An arginine projects from a helix of the target, beside a hydrophobic patch formed by that helix and neighboring strands. The target is UPF0102 protein ENT14_01950 from an unclassified Spirochaetota bacterium, possibly a single domain of it, and the binder is a 65-residue helical miniprotein. All structures and binding effects are computed, and none is measured.

Target sequence: MNNHQYGNQGEALAKDFIEKQGFTVIEQNFRYGRYGEIDIIGIKDSLLVFFEVKTRHTSSYGNPSYAITYKKKNALRAVATYFLLQNPQYNSKNYTLRFDCITILGQTIEWIQDIVR

Starting binder: SIWEEIKEIVREDVKTAKRLKPDKEKAIDVLENLARHLAKSLGLPEEEIDKYVKEIVKKEWEEVQ

Modelled complex:
């Protein structure tokens, strides 16, 4: 598999996993210009989650949850701000917000909740 | 302090929102929700979050060019 096919497989696996957890996926690859992108946006009841998907080719030596830099956190918040302004139906009063990460190594999935704080 | 950290993050979110030239009322609502999420994630008491969040968002909105 080349890297393009491998990346597409990873996001498809993440979407399937998220849906099996009871989320409805409302956006994929939502971009705010050059400032960044959110890979998957999902809702479940009153919870609105912005998902980052990380596909790995080898075992990680570190804890994936600490891999989110200050710069990446700022980018995620900027894209989320844009999304919420463009989609007032998902405005804060009806939803609790959260930022999560899905890491994928081959077929192994790890779900790390609340990564932007 | 935790509130100083929140203030700095809200300031960056305000800059993002203003760049988009939004309706002010809509922007304030979005910014308050993002700040509320942050405050909850940092373990601040629910009873105080809404008041402090509103004050911080209002102040940063007025201060950011």
């Amino acid at each position: 598999m080349n890297n393009h096919q491998y990346g597409n497989q990873g996001e498809a696996l993440a979407k399937d996993f998220i849906e099996k957890q009871g989320f409805t996926v409302i956006e994929q690859n939502f971009r705010y210009g050059r400032y960044g992108e959110i890979d998957i946006i999902g809702i479940k009841d009153s919870l609105l989650v912005f998902f980052e998907v990380k596909t790995r080719h080898t075992s990680s030596y570190g804890n994936p949850s600490y891999a989110i830099t200050y710069k990446k956190k700022n980018a995620l918040r900027a894209v989320a701000t844009y999304f919420l302004l463009q989609n007032p139906q998902y405005n804060s009063k009806n939803y609790t917000l959260r930022f999560d990460c899905i890491t994928i190594l081959g077929q192994t999935i790890e779900w790390i909740q609340d990564i932007v704080r | 302090s935790i509130w100083e950290e929140i203030k700095e993050i809200v300031r960056e979110d305000v800059k993002t929102a203003k760049r988009l030239k939004p309706d002010k009322e809509k922007a304030i609502d979005v910014l308050e929700n993002l700040a509320r999420h942050l405050a909850k994630s940092l373990g601040l008491p629910e009873e105080e979050i809404d008041k402090y969040v509103k004050e911080i968002v209002k102040k940063e909105w007025e201060e950011v060019q």

In the starting model, the binder's first helix meets that arginine, target Arg77, through Ile9 and Asp13, while its second helix covers target Thr81, Leu84, Leu85 and Leu97. Each mutant is built on, and compared with, the current lead, initially the starting binder. All mutations are in the binder.

## Mutant 1

Val30→Lys + Asn33→Pro is predicted to destabilize the complex strongly. Lys30 gives up valine's packing on target Thr81 and reaches the backbone of target Pro88 and Tyr90. Pro33 still touches target Leu97, but proline lacks the amide hydrogen a helix needs and may distort the second helix. Either mutation could be responsible.

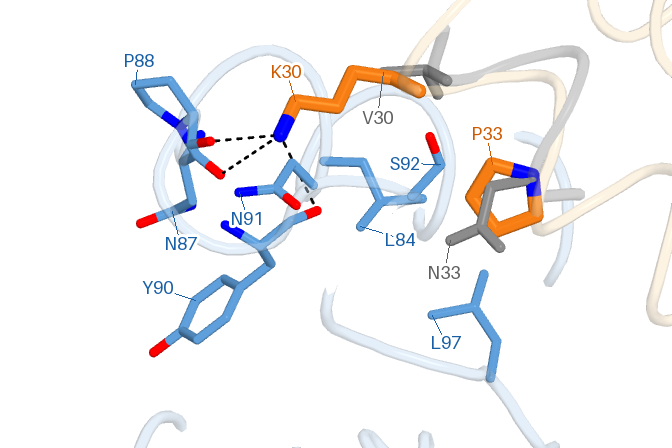
Val30→Lys + Asn33→Pro near target Leu84, Pro88 and Leu97, with old side chains gray, new ones orange and target residues blue. Dashes in these pictures mark polar contacts in a single prediction; a bond that most other predictions lack is treated as absent in the text.

## Mutant 2

Arg19→Glu + Asp29→Leu is predicted to be harmless, but the lead stays. In the first helix, Glu19 replaces packing on target Tyr35 with a hydrogen bond to it and a salt bridge to target Arg34. Leu29, like the aspartate, only grazes target Asn91.

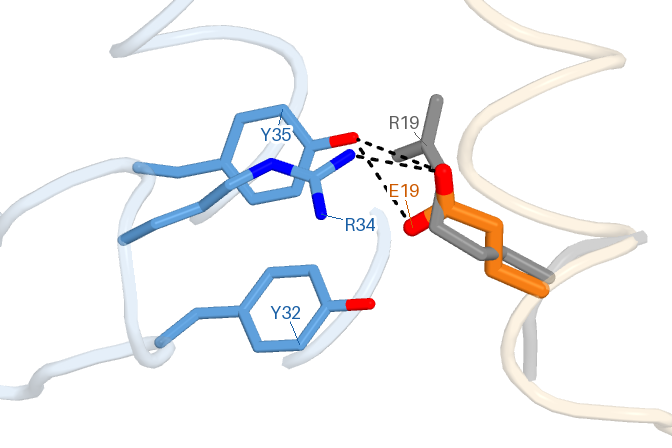
Arg19→Glu with target Tyr32, Arg34 and Tyr35.

## Mutant 3

Ile9→Leu + Ser41→Val underperforms in silico. Leu9 loses isoleucine's packing on target Arg77. In the second helix, Val41 has no hydroxyl to keep serine's hydrogen bond to target Asp114, and both it and binder Leu38 lose packing on target Arg117. The pair is discarded.

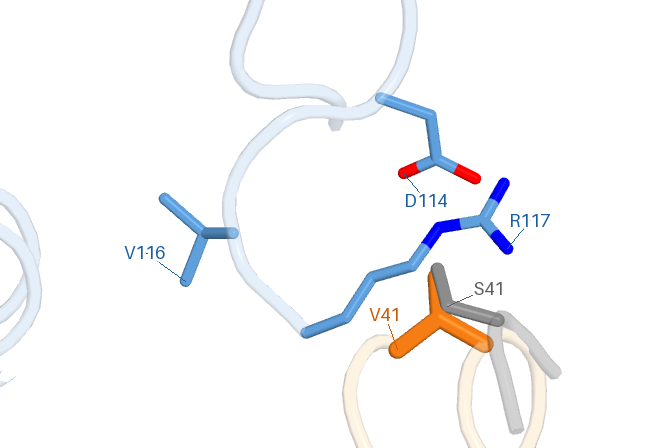
Ser41→Val with target Asp114, Val116 and Arg117.

## Mutant 4

Arg19→Gln + Arg36→Gln is computed to be neutral and is not retained. Gln19 merely brushes target Tyr35, and position 36 has no lasting target contact with either side chain. As in mutant 2, the packing of Arg19 appears dispensable.

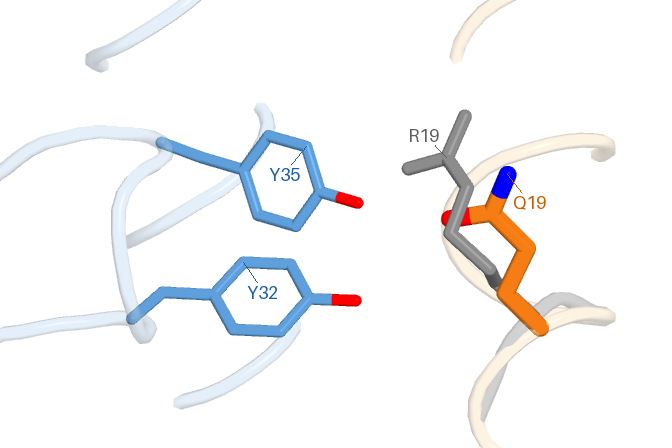
Arg19→Gln with target Tyr32 and Tyr35.

## Mutant 5

Asp13→Asn + Asp29→Gln performs about as well as the current lead in silico. Uncharged Asn13 forfeits the salt bridge to target Arg77, while Gln29 stays at the fringe of target Asn91. The salt bridge may contribute little, perhaps because water competes for the charges. Both aspartates remain for now.

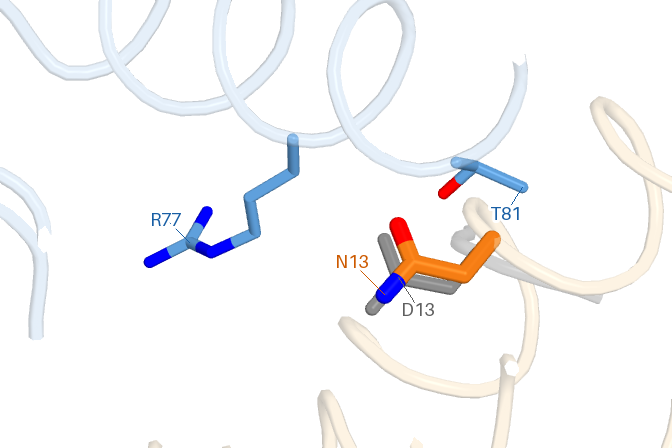
Asp13→Asn with target Arg77 and Thr81.

## Mutant 6

Asp29→Asn + His37→Gln is predicted to stabilize the complex and becomes the current lead. Asn29 packs on target Asn91 and hydrogen-bonds to its backbone, and the backbones of binder Lys26 and Val30 also bond to that residue.

Gln37 loses histidine's bond to the target Leu97 backbone, but keeps the packing on target Leu97 and Phe99 and the bond to the Val116 backbone. It adds a hydrogen bond to target Arg77, as does the backbone of binder Leu34. An amide can donate and accept at once, which plausibly suits both sites, though their contributions cannot be separated.

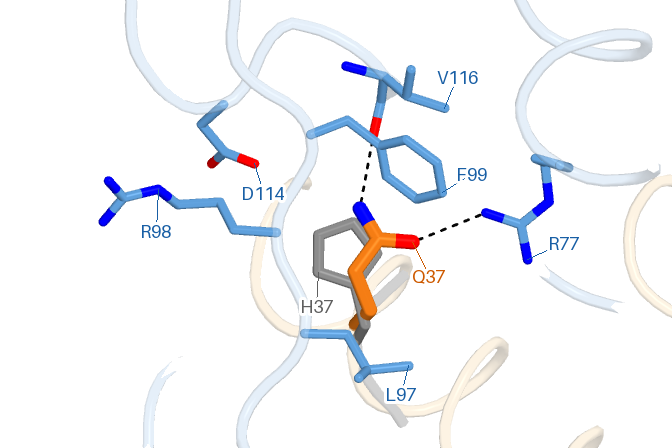
His37→Gln with target Arg77, Leu97, Phe99 and Val116.

## Mutant 7

For Gln37→Arg + Ser41→Val, the computed effect is negligible, and the lead is unchanged. Arg37 still packs on target Leu97 and Phe99 and bonds to the Val116 backbone, but no longer to Arg77. Val41 trades its hydrogen bond to target Asp114 for packing. Neither lost bond seems essential, which hints that Leu9 contributed to the decline of mutant 3.

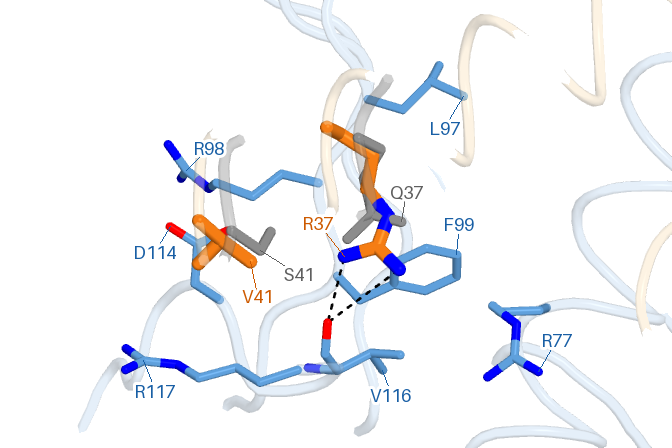
Gln37→Arg + Ser41→Val with target Arg77, Leu97, Phe99, Asp114 and Arg117.

## Mutant 8

Asn33→Val + Ala35→Arg is computed to be highly unfavorable. Val33 packs more closely on target Asn91, Ser92 and Leu97, but Arg35 brings a positive charge near target Arg77, and binder Ile9 loses its packing there. Repulsion is a plausible cause, although valine's modest helix propensity may also matter.

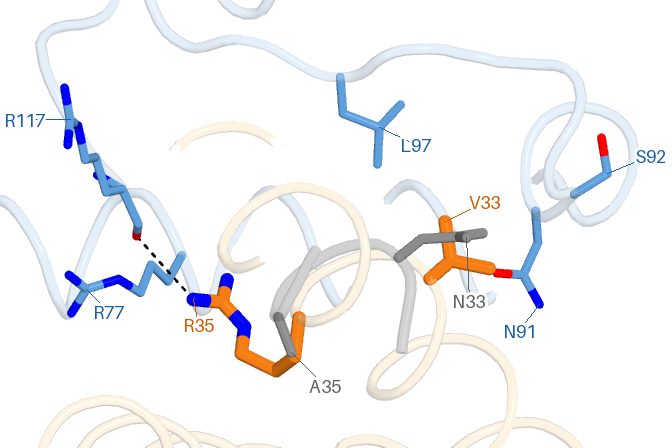
Asn33→Val + Ala35→Arg with target Arg77, Asn91, Ser92 and Leu97.

## Mutant 9

Val30→Ile + Glu48→Asp leaves predicted stability about the same and is set aside. Ile30 packs on the same target residues as valine, Thr81, Leu84, Leu85 and Asn91, but loses the backbone hydrogen bond to Asn91. Position 48, in the third helix, makes no steady target contact. Extra bulk at position 30 brings no evident benefit.

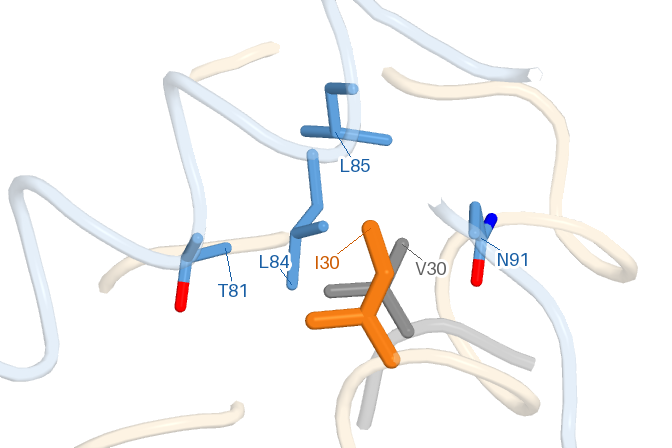
Val30→Ile with target Thr81, Leu84, Leu85 and Asn91.

## Mutant 10

Leu34→Thr + Ser41→Leu underperforms by a wide margin in silico. Leu34 spans target Thr81, Leu84, Leu97 and Phe99, whereas the shorter, polar Thr34 reaches only Thr81, with a hydrogen bond. Leu41 shifts from target Asp114 and Arg117 to Tyr70, Lys73 and Val116. Uncovering the hydrophobic patch is probably costly, but that effect is not isolated.

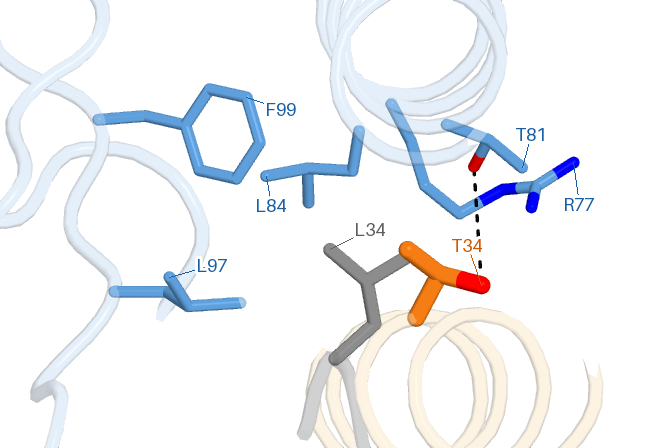
Leu34→Thr with target Thr81, Leu84, Leu97 and Phe99.

## Mutant 11

Ala17→Leu + Arg19→Leu is predicted to be very harmful. Leu17 now packs on target Thr81, while binder Thr16 loses that contact and binder Leu20 loses target Leu85. Leu19 packs on target Tyr35 without the hydrogen bond arginine makes in the current lead. Because position 19 tolerates glutamate and glutamine, crowding by Leu17 is the likelier explanation.

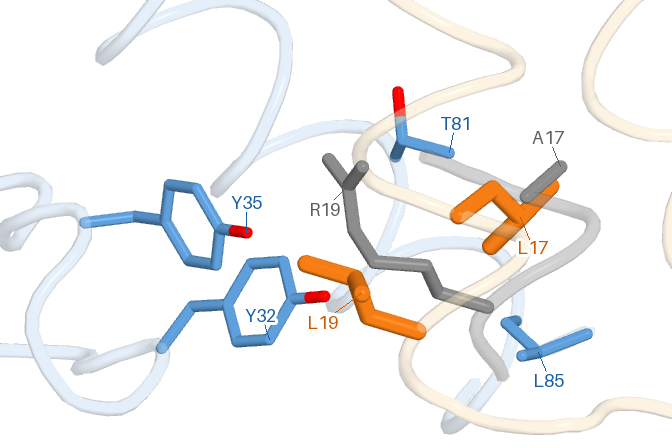
Ala17→Leu + Arg19→Leu with target Tyr35, Thr81 and Leu85.

## Mutant 12

Ile9→Thr + Val30→Ala outperforms the current lead in silico and replaces it. Thr9 keeps the packing on target Arg77 and adds packing and a hydrogen bond with target Lys73, so its hydroxyl seems suited to this charged edge. Ala30 relinquishes packing on target Thr81, Leu85 and Asn91, retaining Leu84 and the backbone bond to Asn91.

Binder Leu34 also gains packing on target Arg77. The smaller residue at position 30 may let the second helix settle closer, but either mutation could account for the gain.

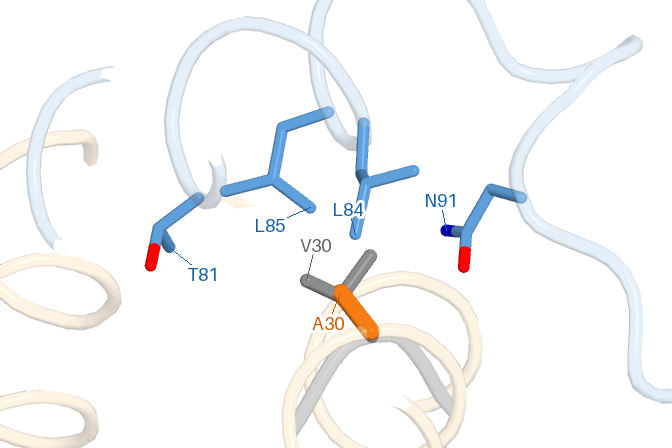
Val30→Ala with target Thr81, Leu84, Leu85 and Asn91.

## Mutant 13

Leu34→Phe + Gln37→Met is computed to be unfavorable and is dropped. Phe34 extends to target Phe50 and Ala80 but loses Arg77. Met37 preserves packing on target Leu97 and Phe99 but cannot reproduce glutamine's hydrogen bonds to target Arg77 and Val116. Binder Thr9 also loses target Lys73. Broader hydrophobic contact apparently does not offset these losses.

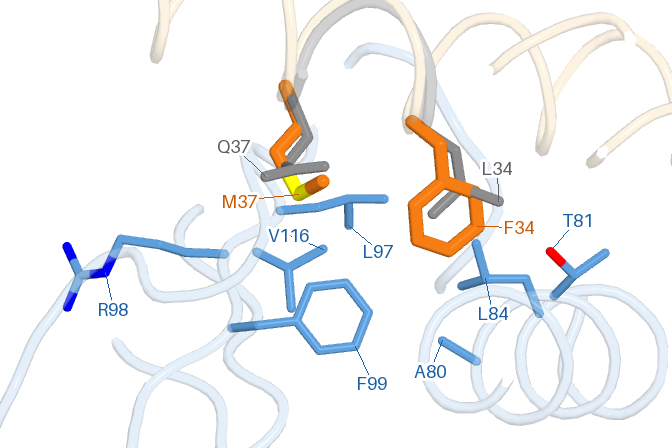
Leu34→Phe + Gln37→Met with target Ala80, Leu84, Leu97, Phe99 and Val116.

## Mutant 14

With Ala27→Tyr + Leu42→Phe, the complex is predicted to be greatly destabilized. Tyr27, in the second helix, packs on target Leu85, which alanine scarcely reaches, and Phe42 packs on target Arg117 as leucine does. In the first helix, Thr16 and Arg19 lose packing on target Thr81 and Tyr35, suggesting that the added bulk displaces that helix.

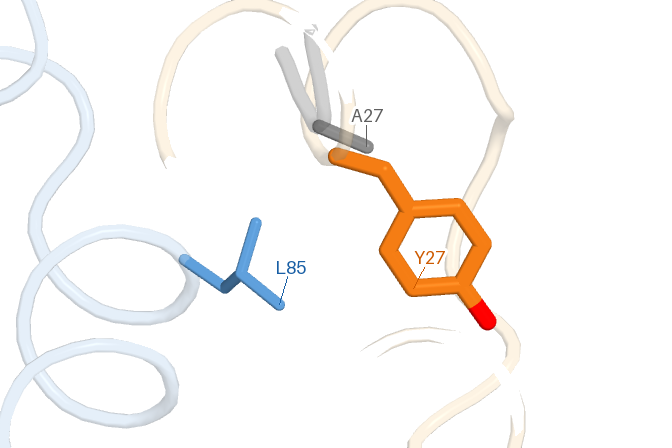
Ala27→Tyr beside target Leu85.

## Mutant 15

Glu12→Gly + Ala27→Leu is computed to be strongly unfavorable. Gly12 loses only faint contacts with target Tyr70 and Asn74, though glycine may weaken the first helix. Leu27 packs on target Leu85, and binder Thr16 and Arg19 lose the same packing as in mutant 14. The repetition suggests that position 27 has little room, although neither mutant changes it alone.

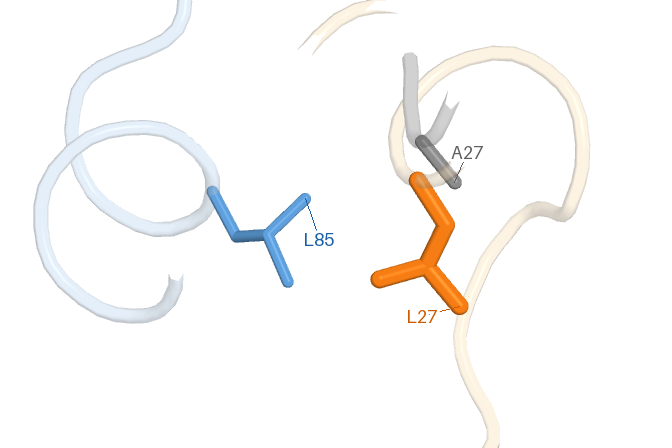
Ala27→Leu beside target Leu85.

## Mutant 16

Glu12→Arg + Ala35→Met is predicted to be harmless, with no gain to carry forward. Arg12 hydrogen-bonds to target Asn74 but sits near the like charge of target Lys73, which binder Thr9 no longer contacts. These effects may cancel. Met35 hardly touches target Arg77, suggesting that any penalty from Arg35 in mutant 8 reflects charge more than size.

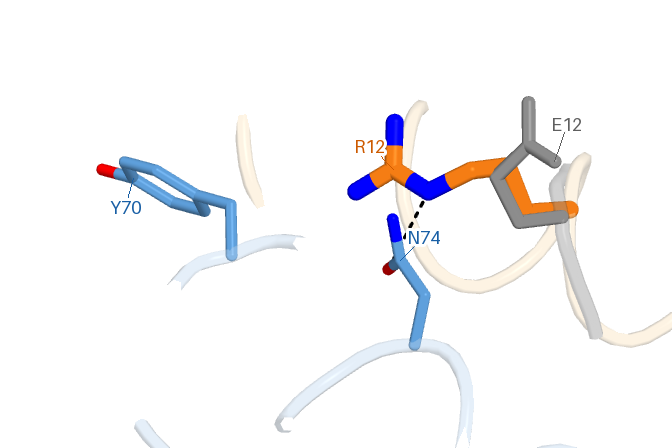
Glu12→Arg with target Tyr70 and Asn74.

## What the target wants from a binder

The best design is mutant 12, which carries Ile9→Thr + Asp29→Asn + Val30→Ala + His37→Gln. It far outperforms the starting binder in silico, and its interface is predicted with confidence.

Final binder: SIWEEIKETVREDVKTAKRLKPDKEKAINALENLARQLAKSLGLPEEEIDKYVKEIVKKEWEEVQ

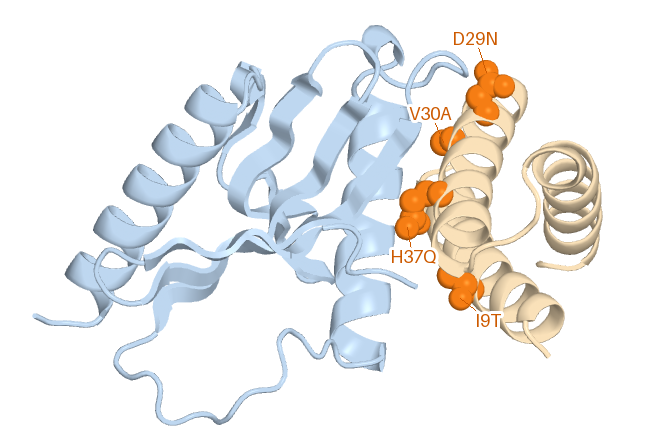
The final complex, with the target pale blue, the binder pale orange and side chains that differ from the start as orange spheres.

The predictions favor a hydrophobic center with polar edges. Leucine at binder position 34 covers target Arg77, Thr81, Leu84, Leu97 and Phe99. Binder Thr16, Leu20 and Pro22, none of them varied, cover the adjoining surface around target Thr81, Tyr82 and Leu85, while Leu38 and Leu42 rest on target Arg117.

Around this center, the predictions favor threonine at binder position 9, facing target Lys73, and a long hydrogen-bonding side chain at 37, glutamine or arginine, reaching the target Val116 backbone. Asparagine at 29 and alanine at 30 accompany the gains near target Asn91. Serine at 41 bonds to target Asp114, though valine can be tolerated, and positions 13 and 19 accept other polar residues.

The models disfavor bulk at binder positions 17 and 27, positive charge at 35, a short polar residue at 34, and proline or glycine within the contacting helices. Because every mutant carries a pair of mutations, these preferences remain inferences.